# A nanobody against an MSS4 homolog

The target is the guanine nucleotide exchange factor MSS4 homolog from Aculeata.

Target sequence: MSANKDINILKDQDEKNKLKVYCTFCPSKMLNAGVARLVNIEFNLPYIHRKGEGEADQQELITDYWLVEDMYTFENIGVSHTVDNVKYLACADCERGPVGWHDVSTKKSYIALSRVKHE

Starting nanobody, numbered sequentially along the chain like the target: QVQLQESGGGLVQPGGSLRLSCAASGRIAKNYDGSWFRQAPGKEREFVATARGSDGSTFYADSVQGRFTVSRDNAKNTVYLQMNSLKPEDTAVYYCAILFIDRDGWLKLYWGQGTQVTVSS

All structures and outcomes here are computed rather than measured, with each effect resting on how a structure prediction model scores the interface.

## CDR2 and the CDR3 loop

What does R52->Y do in the binder's CDR2? The mutant scores below the starting design. Neither side chain makes a steady target contact, so any effect is probably indirect. Elsewhere, binder A97 loses touch with target Y72 and binder L109 with target F74.

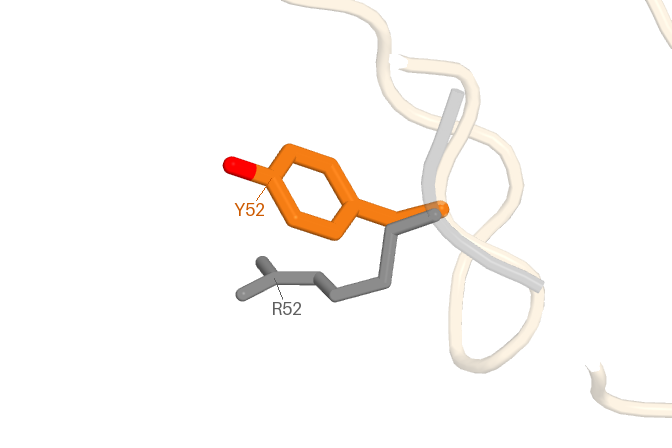
R52->Y, with no target residue near enough to draw; close-ups show the old side chain in gray, the new in orange and target residues in blue. The close-ups each come from a single predicted structure, whose polar contacts are dashed; the text counts only contacts that most of the models share.

How does W106->Y fare in CDR3? It is computed to be unfavorable. The tryptophan lies across target K51, G78, V79, S80, A90 and E95, while tyrosine reaches only K51, V79 and S80. The smaller ring seems to cover too little of this patch.

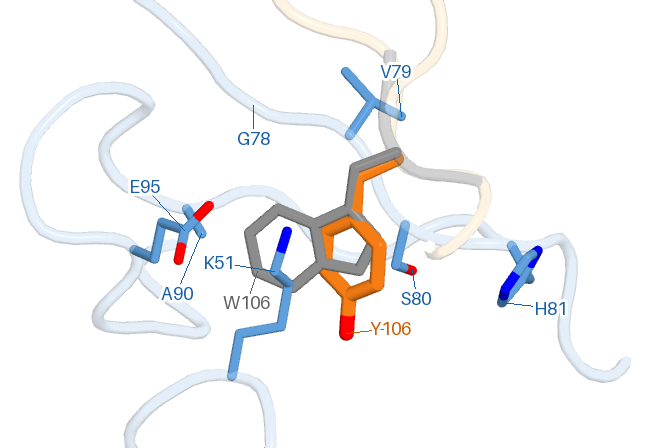
W106->Y with target K51, G78 to H81, A90 and E95.

What comes of G105->R/L109->N in CDR3? The pair is expected to hurt badly, and the model cannot place the binder with confidence. G105 only grazed target V79 and H81, but L109 sat against target M71, Y72 and F74, with a backbone hydrogen bond to I77. A polar residue in that hydrophobic spot could be at fault, as could a bulky replacement for glycine.

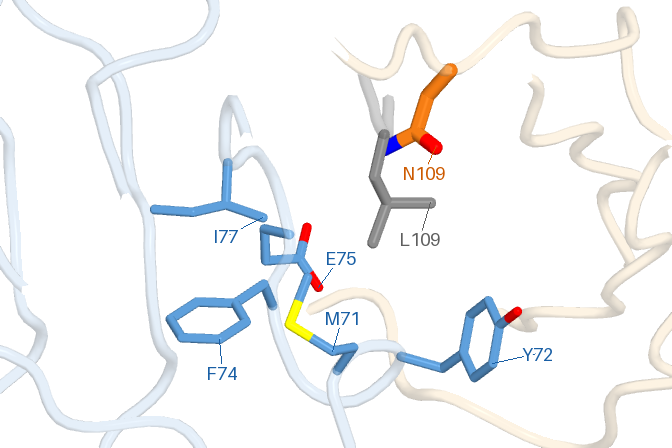
L109->N with target M71, Y72, F74, E75 and I77.

And Y110->V, at the end of CDR3? This mutant scores above the starting design and becomes the working design. Valine gives up the tyrosine's contact with target A92 and makes no steady one of its own. Binder R45 gains a hydrogen bond to the backbone of target Y72, so the benefit may come from how the rest of the binder settles.

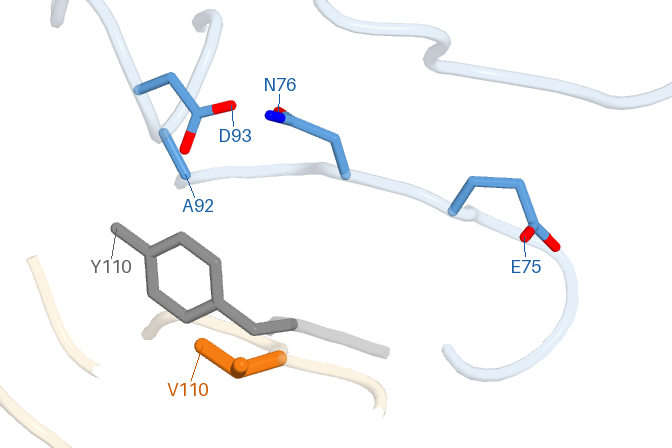
Y110->V with target E75, N76, A92 and D93.

What happens with R103->D/V110->Y? The combination is computed to be unfavorable. CDR3 position 103 has no steady target contact with either charge, while Y110 returns to target A92 and binder L107 rests against target V79. These added contacts do not explain the decline, though undoing the previous edit may contribute.

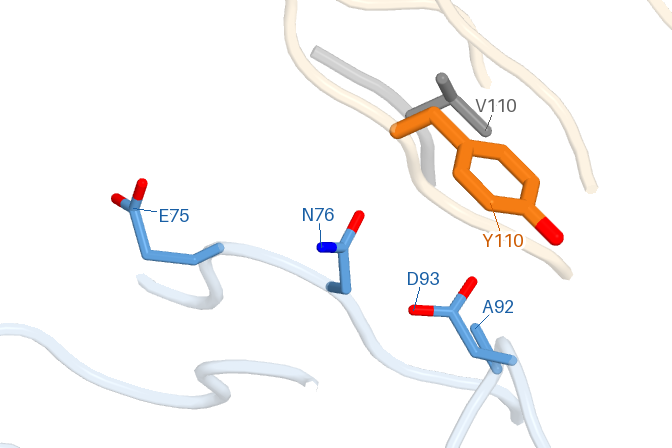
V110->Y with target E75, N76, A92 and D93.

How does A97->M do at the base of CDR3? It scores far below the working design, with no reliable placement of the binder. The alanine sits against target Y72, a helix residue also contacted by binder F37 and W111. A long side chain probably crowds the space that this ring occupies.

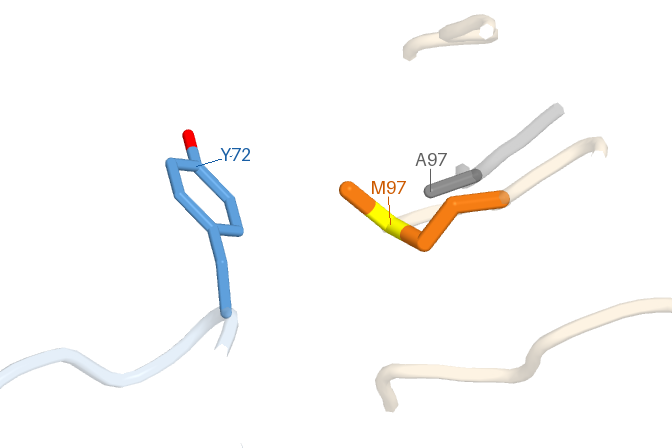
A97->M beside target Y72.

## CDR3 along the target's strands

What is the effect of L107->E? The edit is expected to help, and it joins V110 in the working design. Glutamate keeps the backbone hydrogen bond to target V79, lies against that residue and adds a salt bridge to target K87. An acid plausibly suits a position within reach of a lysine, and the backbone pairing does not require leucine.

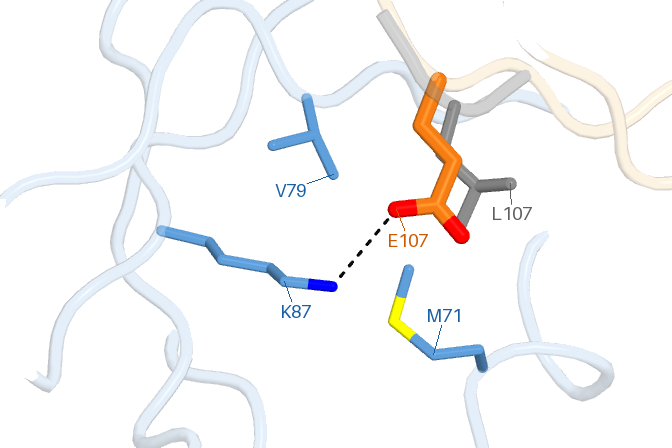
L107->E with target M71, V79 and K87.

Where does L99->T/W106->Y land? It scores far below the working design. In CDR3, T99 sits closer to target Y72 than the leucine did, but Y106 keeps only target K51 and S80, losing V79, A90 and E95. Binder L109 also leaves target F74. The shrunken footprint echoes the earlier W106->Y mutant, although the threonine's share of the loss is unknown.

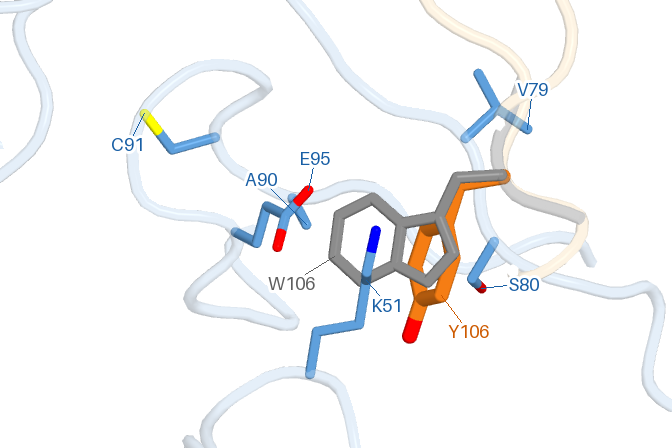
W106->Y with target K51, V79, S80, A90, C91 and E95.

What about V110->Y on its own? It is computed to be unfavorable. The tyrosine touches target A92 and hydrogen-bonds to its backbone, yet binder R45 loses its bond to target Y72, and binder E107 its salt bridge to target K87. In this setting, the local gain appears to cost contacts elsewhere.

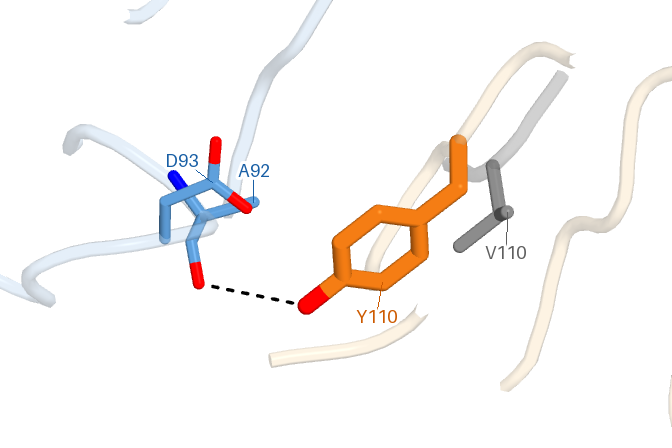
V110->Y with target A92 and D93.

How does K108->M change things in CDR3? The edit is expected to hurt. The lysine touches target A92 and pairs with target E95, but also sits near the like charge of target K51. Methionine contacts K51, G78 and A92, giving up both the repulsion and the salt bridge. The binder's R45 bond to target Y72 goes too, and the new nonpolar contacts seem not to repay these losses.

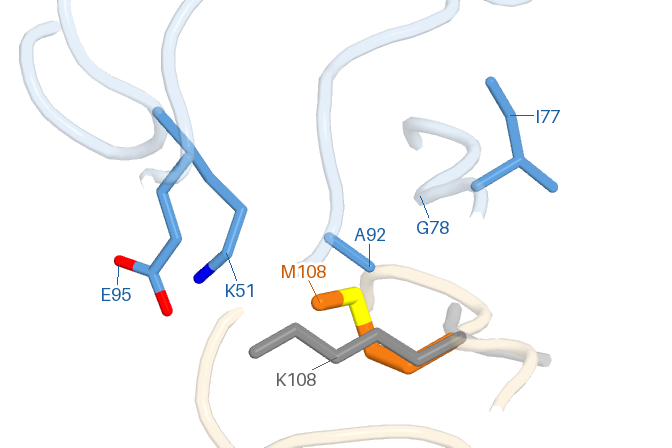
K108->M with target K51, I77, G78, A92 and E95.

What follows from D102->Q/W106->N? The mutant scores far below the working design, and its binding position is too uncertain to read contacts from. The edits remove the salt bridge from binder D102 to target K51, along with the broad ring that covers K51 and the nearby strands. Either loss could matter, and this mutant cannot separate them.

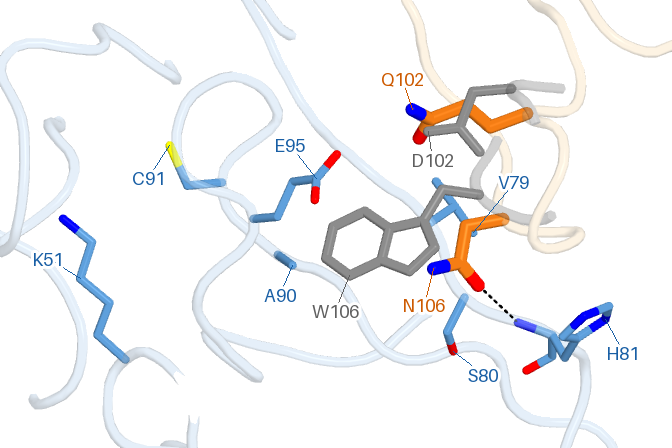
D102->Q/W106->N with target K51, V79 to H81, A90, C91 and E95.

What does G105->A bring? It is computed to be unfavorable. Glycine brushes target V79, and alanine adds only faint contact with S80 and H81, while binder L109 loses target I77. The loop may need a backbone shape that glycine adopts more easily.

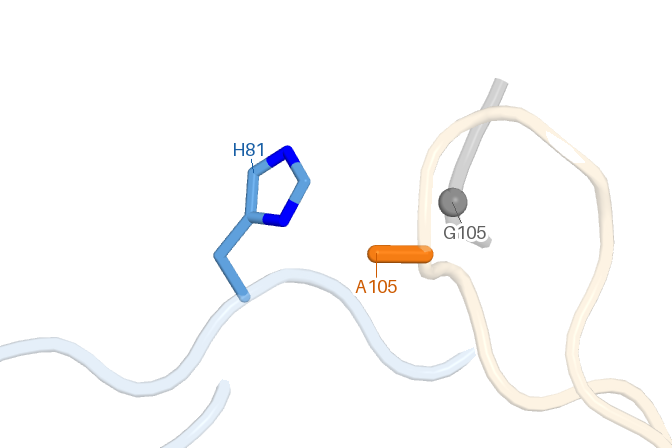
G105->A beside target H81.

## CDR3 from the target's helix to its loops

How is L109->Q received? It is expected to hurt considerably. Glutamine keeps the backbone bond to target I77 and the contact with Y72, and adds hydrogen bonds to the backbones of target M71 and F74. However, the leucine's nonpolar contacts with F74 and I77 disappear, and binder A97 leaves Y72. Hydrogen bonds seem a poor substitute for hydrophobic packing here, which also fits the earlier asparagine mutant.

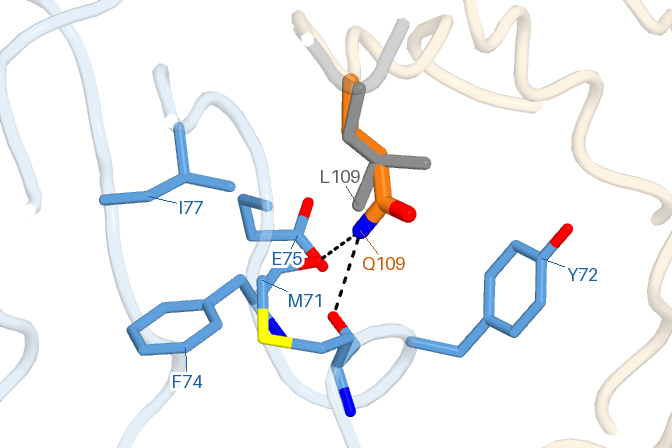
L109->Q with target M71, Y72, F74, E75 and I77.

What do K108->M/V110->Y do together? The pair scores above the working design and is carried forward, although each edit alone scored below that same design. M108 lies against target G78 and A92, while Y110 contacts target N76 and A92 and bonds to the A92 backbone. Binder L109 gains target M71, binder W111 gains a hydrogen bond with target N76, and the R45 bond to target Y72, lost with either single edit, survives. Since both new side chains meet A92, methionine may be a better neighbor for the tyrosine than lysine is.

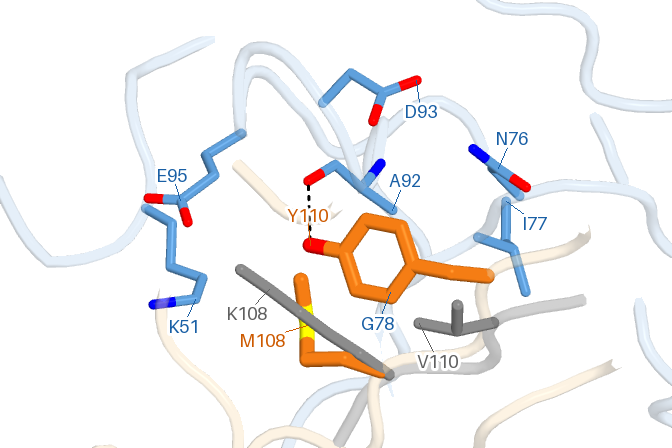
K108->M/V110->Y with target K51, N76, I77, G78, A92, D93 and E95.

How does W106->I compare? It is computed to be strongly unfavorable. Isoleucine holds on to target G78, V79 and S80 but no longer reaches K51 or A90, and binder M108 and Y110 lose target G78 and N76, respectively. Hydrophobicity alone appears insufficient without the span of the tryptophan ring.

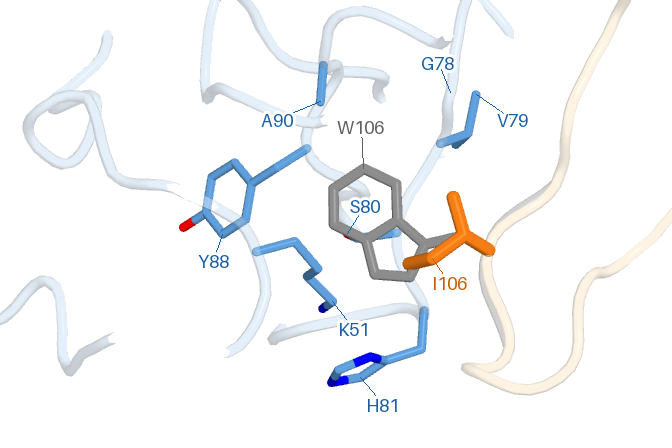
W106->I with target K51, G78 to H81, Y88 and A90.

What results from A97->M/Y110->N? The mutant scores far below the working design. M97 still touches target Y72, but binder F37 and R45 lose their contacts with it, consistent with crowding. N110 trades target N76 and A92 for a hydrogen bond to target D93. A97->M was very costly alone in an earlier design, so the asparagine's own effect is unclear.

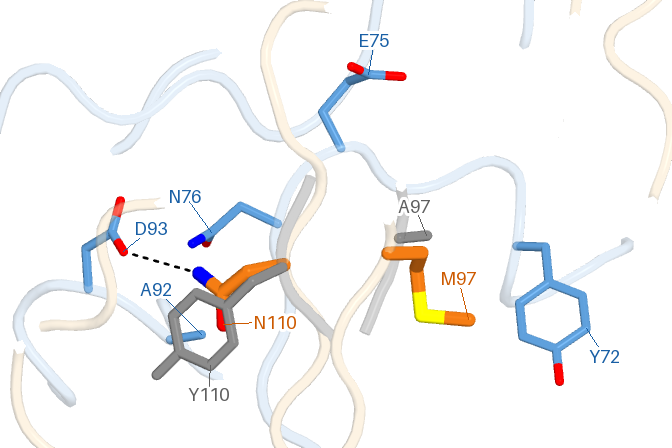
A97->M/Y110->N with target Y72, E75, N76, A92 and D93.

## The interface as a whole

The best design differs from the start by L107->E/K108->M, with position 110 back at tyrosine. It scores far above the starting design, and its interface is predicted with confidence.

Final nanobody: QVQLQESGGGLVQPGGSLRLSCAASGRIAKNYDGSWFRQAPGKEREFVATARGSDGSTFYADSVQGRFTVSRDNAKNTVYLQMNSLKPEDTAVYYCAILFIDRDGWEMLYWGQGTQVTVSS

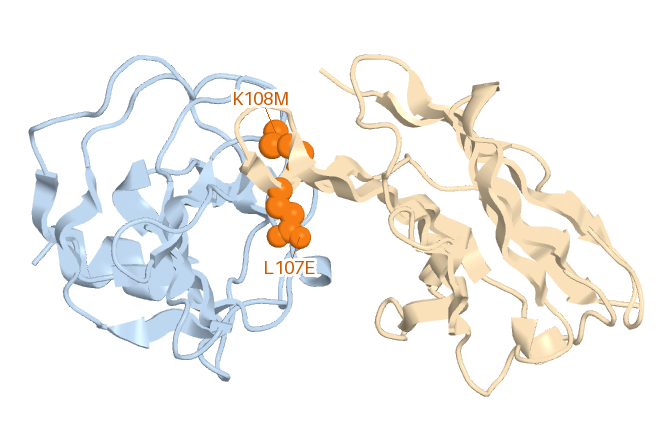
The final complex, with the target in pale blue, the binder in pale orange and the side chains changed from the start as orange spheres.

The predictions favor a CDR3 that runs along the target's I77 to V79 strand, held by backbone hydrogen bonds from binder positions 109 and 107. Binder W106 supplies a large aromatic surface from target K51 across to A90, and binder L109 a hydrophobic side chain against target M71, Y72 and I77. Target Y72 is best accommodated by a small residue at binder 97, surrounded by framework F37, R45 and W111.

Around this core, binder D102 and D104 pair with target K51, and binder R45 with target E75, though none was tested alone. Glutamate is preferred to leucine at binder 107, but its salt bridge to target K87 is absent from the final model, where it touches target M71 instead. Binder M108 and Y110 are favored as a pair around target A92; with lysine at 108, valine does better at 110.

On the binder, the predictions argue against smaller side chains at 106, polar ones at 109, bulk at 97, replacing the glycine at 105 and tyrosine at 52.